# Reviewing a minibinder interface on a DUF433 protein

The site on this DUF433 domain-containing protein from Tardiphaga sp. mixes two kinds of chemistry. Leucine, isoleucine, valine and phenylalanine side chains lie among glutamates, serines and backbone polar groups, so a binder has to cover nonpolar surface without stranding hydrogen-bonding groups.

Target sequence: MTSVVVRNPEVLGGRPVFRGTRVPVEVLFENLEHGMSIDEIIESYPGLCREDVIACLEEASGSLKAAAL

Starting binder sequence: MDISEIEFEDEEEKRRYKSLTEGISPEDIEKLVENLAAFFPAFLEEEEEEEGETEAERASRAGRRLLALLRIALRIIEILRRRRQ

Computed backbone of the complex, before any changes:
């Protein structure tokens, strides 16, 4: 039941972060825009794992039907 | 938001866009871009007019923000498609 993204007012003012970390979801998207690979991003942010990153991307793309991909 | 108005300056980027979006409707791409924008409240706050800004300057800034979101959307599509091959 636990989402991989959490919002806690005491962490970065409630900005969405990856569970168990202080890494904002916005940072993932900014790094993707700049051309970084998932592996490079995970290496840059201790505590961030691939499974959580992928789950976040799937949640963000929920408007796309799985069959369309 | 109208992604048909995005002008890529690079032919390689245009080809990449066409390849990655093959089989995905323009409407679905627009919805993904809108969904991404909703994750960035601070990004949305920068949509307010700046003092002294012309209509042309505002349109250019809005265009750059839309291109950024589209680039993120393309990365997401690429990643998810590779996982589902």
């Amino acid at each position: 039941m636990t989402s991989v993204v959490v919002r806690n007012p005491e962490v970065l003012g409630g900005r969405p972060v990856f569970r168990g970390t202080r890494v904002p979801v916005e940072v993932l998207f900014e790094n993707l825009e700049h051309g970084m690979s998932i592996d490079e991003i995970i290496e840059s942010y201790p505590g961030l794992c691939r499974e959580d990153v992928i789950a976040c991307l799937e949640e963000a793309s929920g408007s796309l039907k799985a069959a369309a991909l | 938001m109208d992604i048909s108005e995005i002008e890529f300056e690079d032919e390689e980027e245009k080809r990449r866009y066409k390849s990655l979006t093959e089989g995905i409707s323009p409407e679905d791409i627009e919805k993904l871009v809108e969904n991404l924008a909703a994750f960035f409240p601070a990004f949305l706050e920068e949509e307010e007019e700046e003092e002294g800004e012309t209509e042309a300057e505002r349109a250019s800034r809005a265009g750059r923000r839309l291109l950024a979101l589209l680039r993120i959307a393309l990365r997401i599509i690429e990643i998810l498609r590779r996982r589902r091959q």

Nothing here was measured: every structure and outcome was computed. The 85-residue binder met the target mainly through helices 2 and 4. Each trial altered the best design so far, called the template. Residues belong to the binder unless marked as the target's.

## Trial 1: R75N+L80Y

In helix 4, R75 hydrogen-bonded to the backbone of target L32 and M36, and L80 touched target L69. Predicted binding was greatly reduced, and no reliable complex emerged. Asparagine may have been too short or tyrosine too bulky, but the pairing left the cause open.

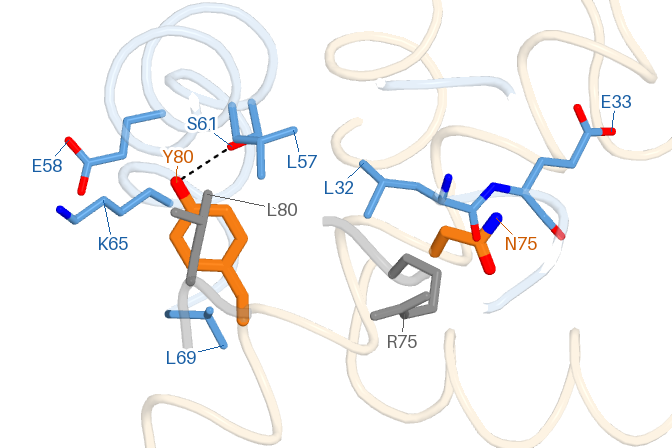
R75N+L80Y near target L32, L57 and L69, with old side chains gray, new ones orange and target residues blue. Each close-up shows one of several predicted models, with close polar atoms joined by dashes; the description keeps to bonds found in a majority of the models.

## Trial 2: L36I+F39Y

Both helix 2 residues lay against target F29. The modelled interaction got stronger, and this variant became the template. I36 kept that contact, while Y39 also reached target V5, P16 and V25. The broader aromatic packing was a plausible cause, although neither change was tested alone.

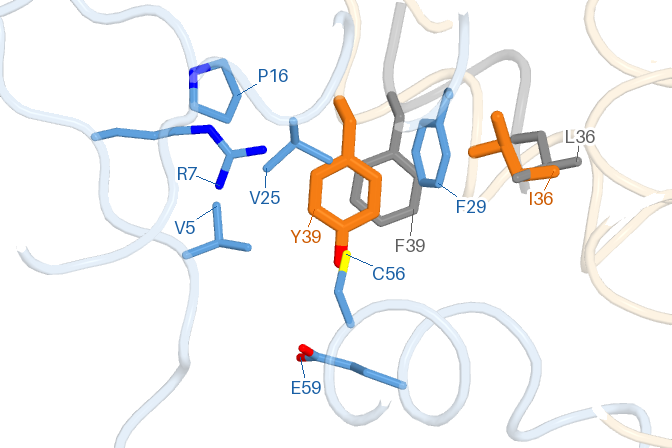
L36I+F39Y with target V5, P16, V25 and F29.

## Trial 3: F40Y+I76Q

Loop residue F40 covered target E26, F29 and E30, and I76 in helix 4 rested on target L57. The variant was predicted to bind more weakly. Y40 hydrogen-bonded to target E30 but left target F29, and Q76 bonded to the backbone of target L57. The new bonds apparently did not repay the loss of nonpolar packing.

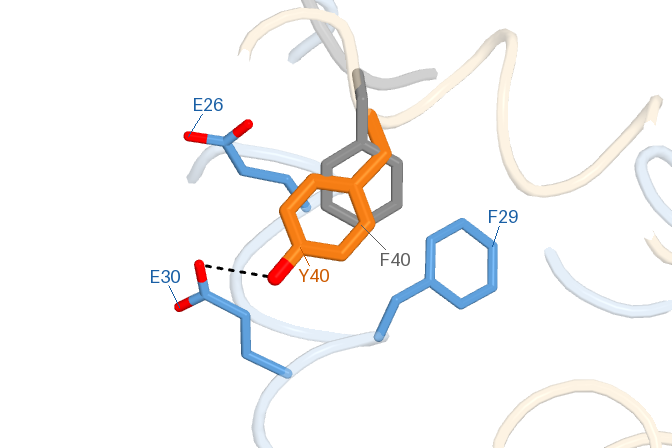
F40Y beside target E26, F29 and E30.

## Trial 4: L32R+A38Q

In helix 2, L32 sat on target A60 and S61, while A38 only grazed target R7. This pair was predicted to be very harmful, and the binder found no dependable placement. Burying arginine's charge against those small, neutral residues was the likelier problem, though glutamine may have contributed.

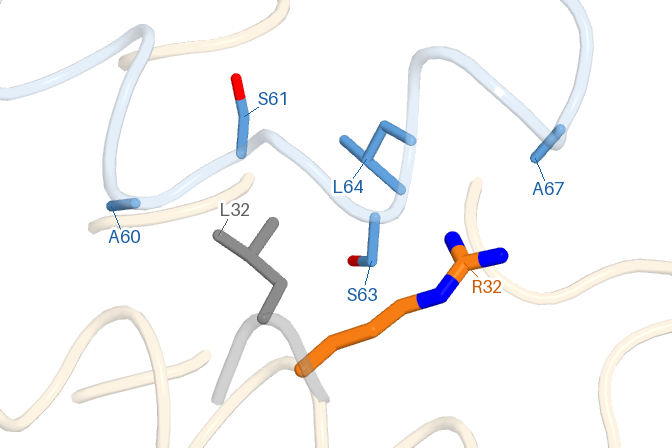
L32R laid onto the earlier design's pose, near target A60, S61 and L64.

## Trial 5: Y39F+I76A

Y39 spanned target V5, P16, V25 and F29, and I76 touched target L57. The result was inferior by the score. F39 met target V5 and E59 instead, and A76 scarcely reached target L57. Both the altered ring contacts and the shortened side chain could have loosened the fit.

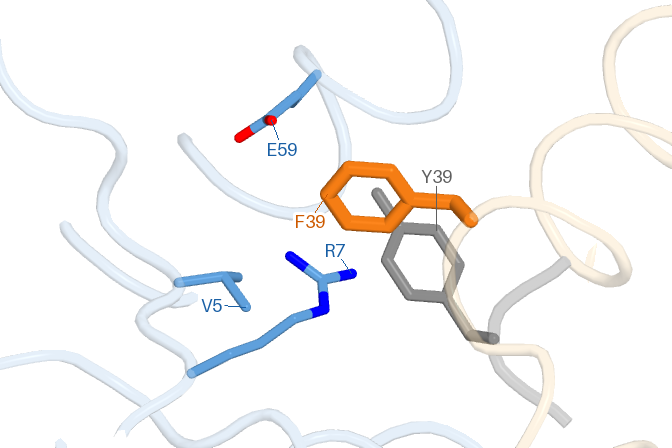
Y39F near target V5, R7 and E59, with the old binder laid onto the new pose.

## Trial 6: G23A

G23, in a loop, had no consistent contact with the target. Predicted binding was reduced. Alanine merely brushed target A68, which did not explain the loss; the loop may have needed backbone angles more accessible to glycine.

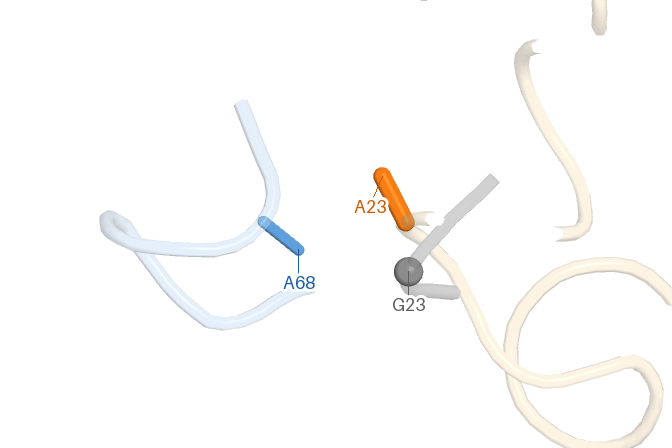
G23A beside target A68.

## Trial 7: I72Y+R75S

In helix 4, I72 lay on target F29 and E33, and R75 bonded to the backbone of target L32 and M36. The modelled interaction weakened. Y72 added contact with target E30, but S75 made neither backbone bond, and I79 lost target I38. The extra aromatic surface probably could not offset those losses.

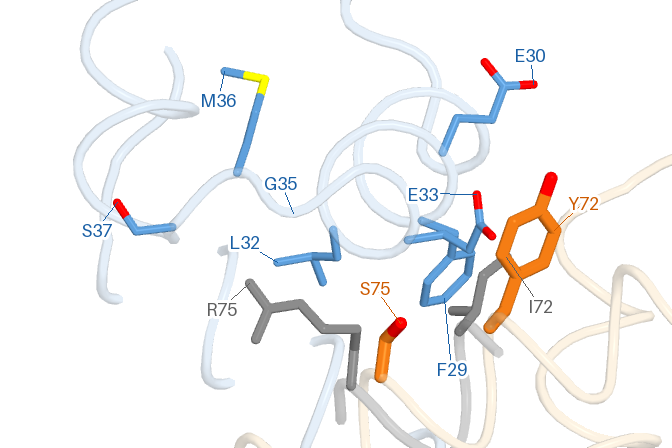
I72Y+R75S with target F29, E30, L32, E33 and M36.

## Trial 8: Y39Q+I79K

Y39 occupied the patch around target V25 and F29, while I79 in helix 4 contacted target I38 and L57. Predicted binding fell sharply, with no trustworthy pose. Each change offered a polar group to a nonpolar surface, so either could have been responsible.

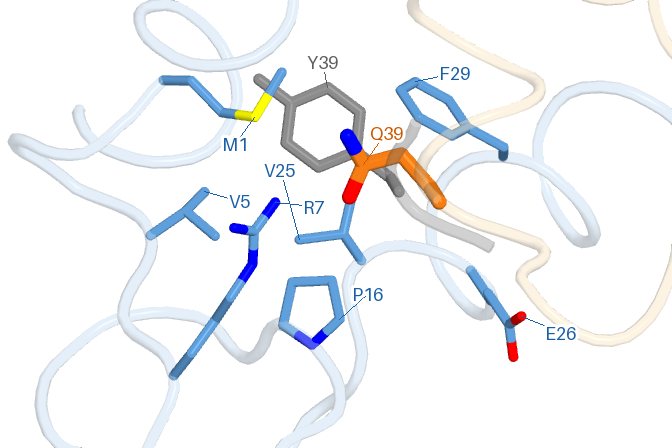
Y39Q near target V5, P16, V25 and F29.

## Trial 9: A68L

A68 in helix 4 made only glancing contact with target E33. Predicted binding was essentially unchanged, and the template was retained. Leucine packed against target E33, and R71 formed a salt bridge with the same glutamate. These contacts were probably too exposed to solvent to add much.

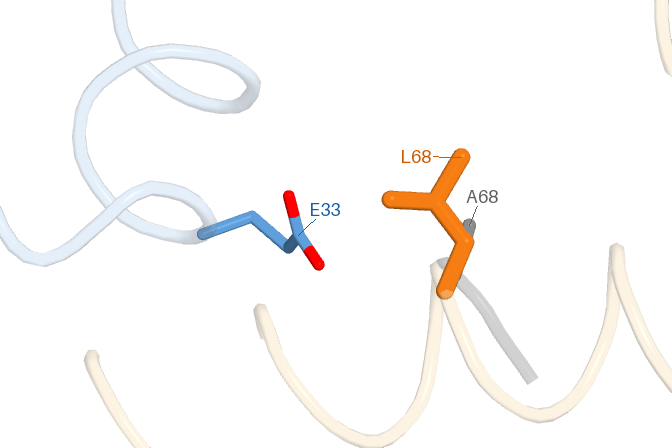
A68L beside target E33.

## Trial 10: L32F

L32 in helix 2 rested on target A60 and S61. The variant was predicted to bind more tightly and became the template. Phenylalanine kept those contacts and extended to target L64; Y39 also gained target A60, and I77 gained target L69. The larger ring seemingly filled space over the small target side chains while keeping the position nonpolar.

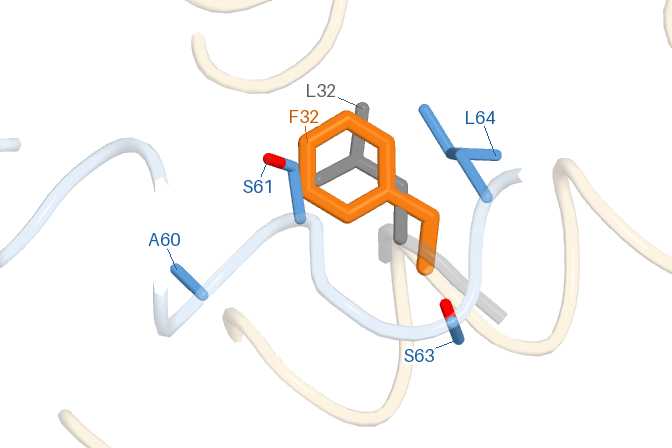
L32F with target A60, S61 and L64.

## Trial 11: R75N

R75 packed against target L32 and bonded to the backbone of target L32 and M36. On its own, this change was predicted to be harmful. N75 kept only the bond to target L32, suggesting that arginine's reach and multiple donors mattered. The loss was milder than in trial 1, pointing to an added cost from L80Y there, although the templates differed.

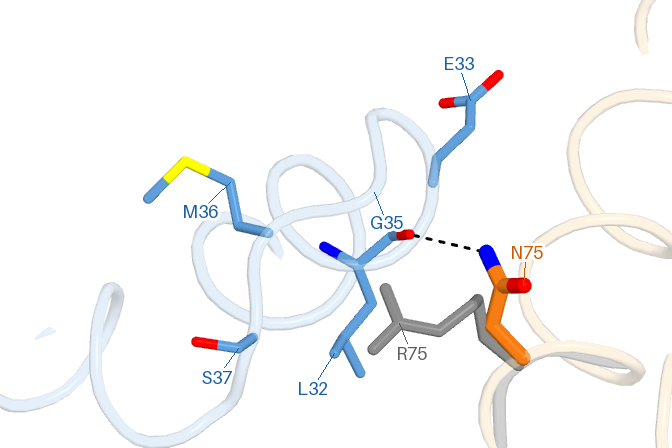
R75N near target L32 and M36.

## Trial 12: R81I

R81 in helix 4 bonded to the backbone of target A68 and touched target L69. Predicted binding was reduced. I81 packed against target L64, K65 and A68, but its side chain could not hydrogen-bond. I77 and R84 also lost their packing on target L69, and R83 came close to the like charge of target K65. Arginine had probably helped position the target's C-terminal end.

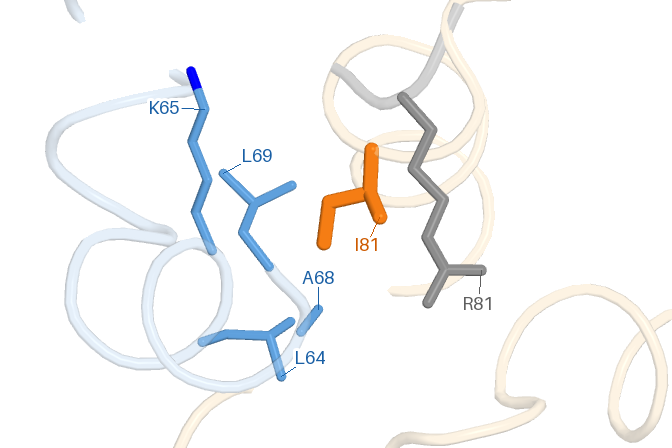
R81I with target L64, K65, A68 and L69.

## Trial 13: Y39K+R71D

Y39 contacted target V5, P16, V25, F29 and A60, whereas R71 in helix 4 hardly met target E33. The modelled interaction became much weaker. K39 left its patch and only skimmed target E59, and I36 lost target F29. Removing the ring was the likelier cause, though D71 also put a negative charge near target E33.

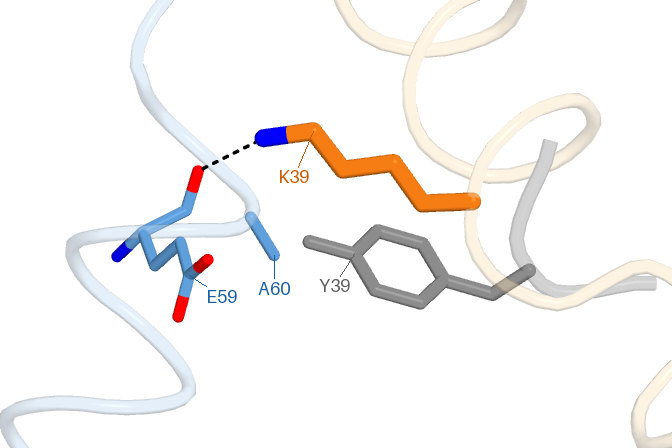
Y39K near target E59 and A60, with the old binder laid onto the new pose.

## Trial 14: F40G+I76K

F40 covered target E26, F29 and E30, and I76 bridged target F29 and L57. The variant was far inferior by the score, and its placement was too uncertain to read contacts from. Deleting a ring and introducing a charge probably undermined the nonpolar packing around target F29, in unknown proportions.

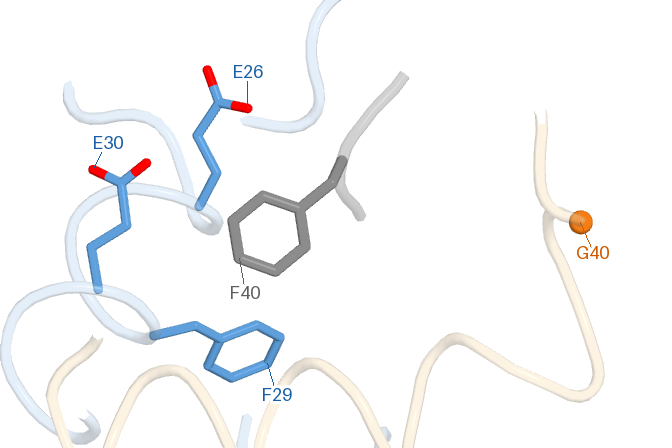
F40G laid onto the earlier design's pose, near target E26, F29 and E30.

## Trial 15: F32L+L80M

F32 reached target A60, S61 and L64, and L80 lay on target L57 and E58. Weaker binding was predicted. The restored leucine lost target L64, and M80 lost target L57. This agreed with trial 10, so the cost of methionine itself remained uncertain.

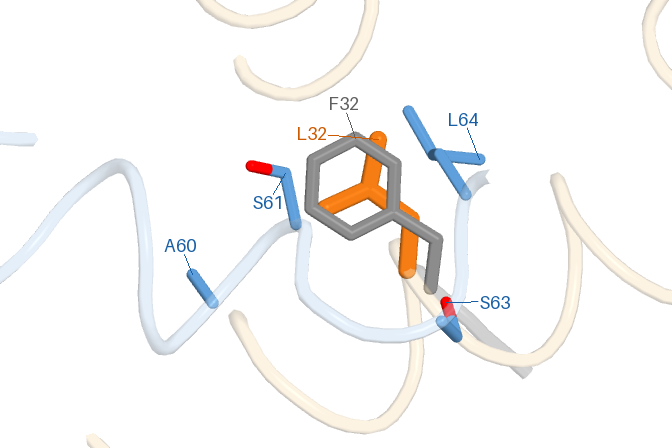
F32L with target A60, S61 and L64.

## Trial 16: F43Y+R83L

F43 in helix 3 had no persistent target contact, and R83 in helix 4 leaned on target I54. Predicted binding improved, and both changes entered the template. Y43 stayed off the interface, while L83 kept the contact with target I54. Leucine may have suited that nonpolar partner better and removed a positive charge near target R50, but the contacts alone did not explain the gain.

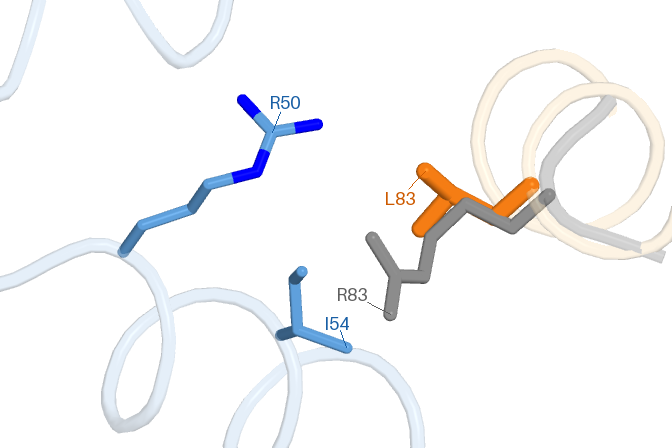
R83L beside target R50 and I54.

## Trial 17: Y39R+R71H

Y39 lay across target V5, P16, V25, F29 and A60, and R71 now packed against target E33. The pair was predicted to be severely harmful. R39 left the patch for a salt bridge with target E59, H71 made little contact, and I36 lost target F29. As with lysine, a charged chain seemed a poor substitute for the ring, though the change at 71 again clouded the comparison.

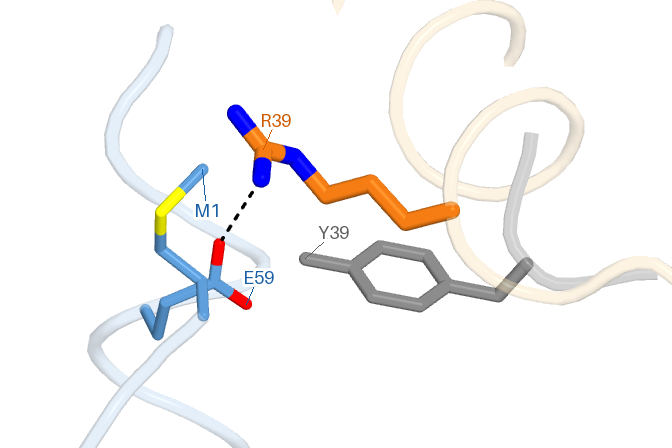
Y39R near target M1 and E59, with the old binder laid onto the new pose.

## Trial 18: A68S+R84M

A68 lightly touched target E33, while R84, at the end of helix 4, bonded to the backbone of target A66 and L69. The changes were predicted to be harmless but no advance, so the template stood. S68 hydrogen-bonded to target E33, and M84 kept its packing on target L69 without the backbone bonds. Either these peripheral bonds mattered little or the effects cancelled.

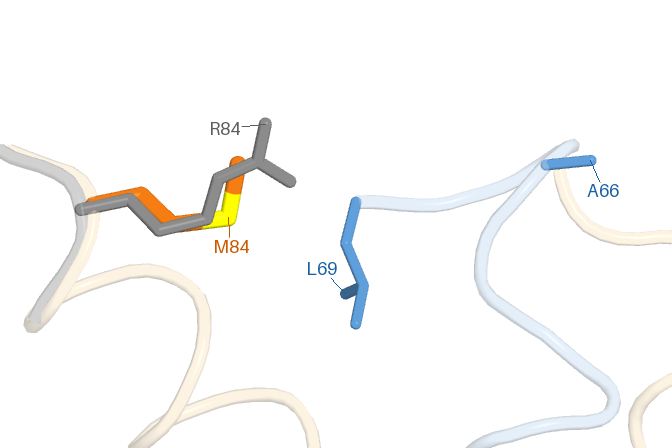
R84M with target A66 and L69.

## Trial 19: K31E+A38S

In helix 2, K31 touched target S63, and A38 was marginally in contact with target R7 and P16. Predicted binding stayed about the same, and neither change was kept. E31 still met target S63, S38 grazed target P16, and N35 switched its hydrogen bond from target S63 to the backbone of target A60. The tolerated charge reversal suggested an exposed position.

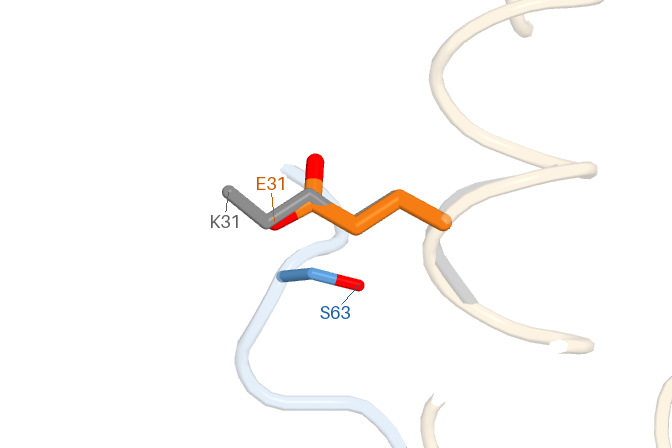
K31E beside target S63.

## The resulting design

The best design came from trial 16 and carried L32F+L36I+F39Y+F43Y+R83L. It was far superior to the start by the score, with a confidently predicted interface.

Final binder sequence: MDISEIEFEDEEEKRRYKSLTEGISPEDIEKFVENIAAYFPAYLEEEEEEEGETEAERASRAGRRLLALLRIALRIIEILRRLRQ

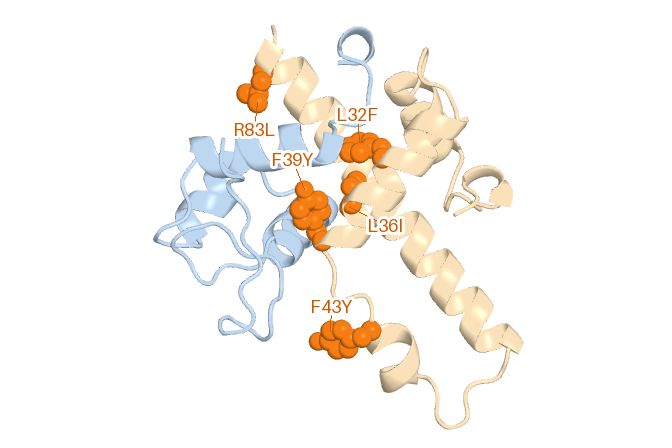
The final complex, with the target pale blue, the binder pale orange and the side chains that differ from the start as orange spheres.

## What this target wants from a binder

The predictions favored a continuous nonpolar core. Target F29 was its hub, contacted by I36, Y39, F40, I72 and I76. Tyrosine was preferred at 39, where it also covered target V5, P16 and V25, and phenylalanine was retained at 40. The clearest isolated gain came from phenylalanine at 32, over target A60, S61 and L64. Along helix 4, the favored design placed aliphatic residues at 76, 79, 80 and 83, against the surface formed by target I38, I54 and L57.

Around that core, the predictions favored arginine at 75 and 81, whose long side chains reached target backbone groups, and glycine at loop position 23. Positions 31, 38, 68 and 84 looked more permissive, though A38Q appeared only in a variant that lost its pose.

The predictions argued against charged or strongly polar side chains at 32, 39, 76 and 79, and against shrinking 40 or 76, although all of that evidence came from paired changes. New hydrogen bonds and salt bridges never made up for lost nonpolar packing in these models.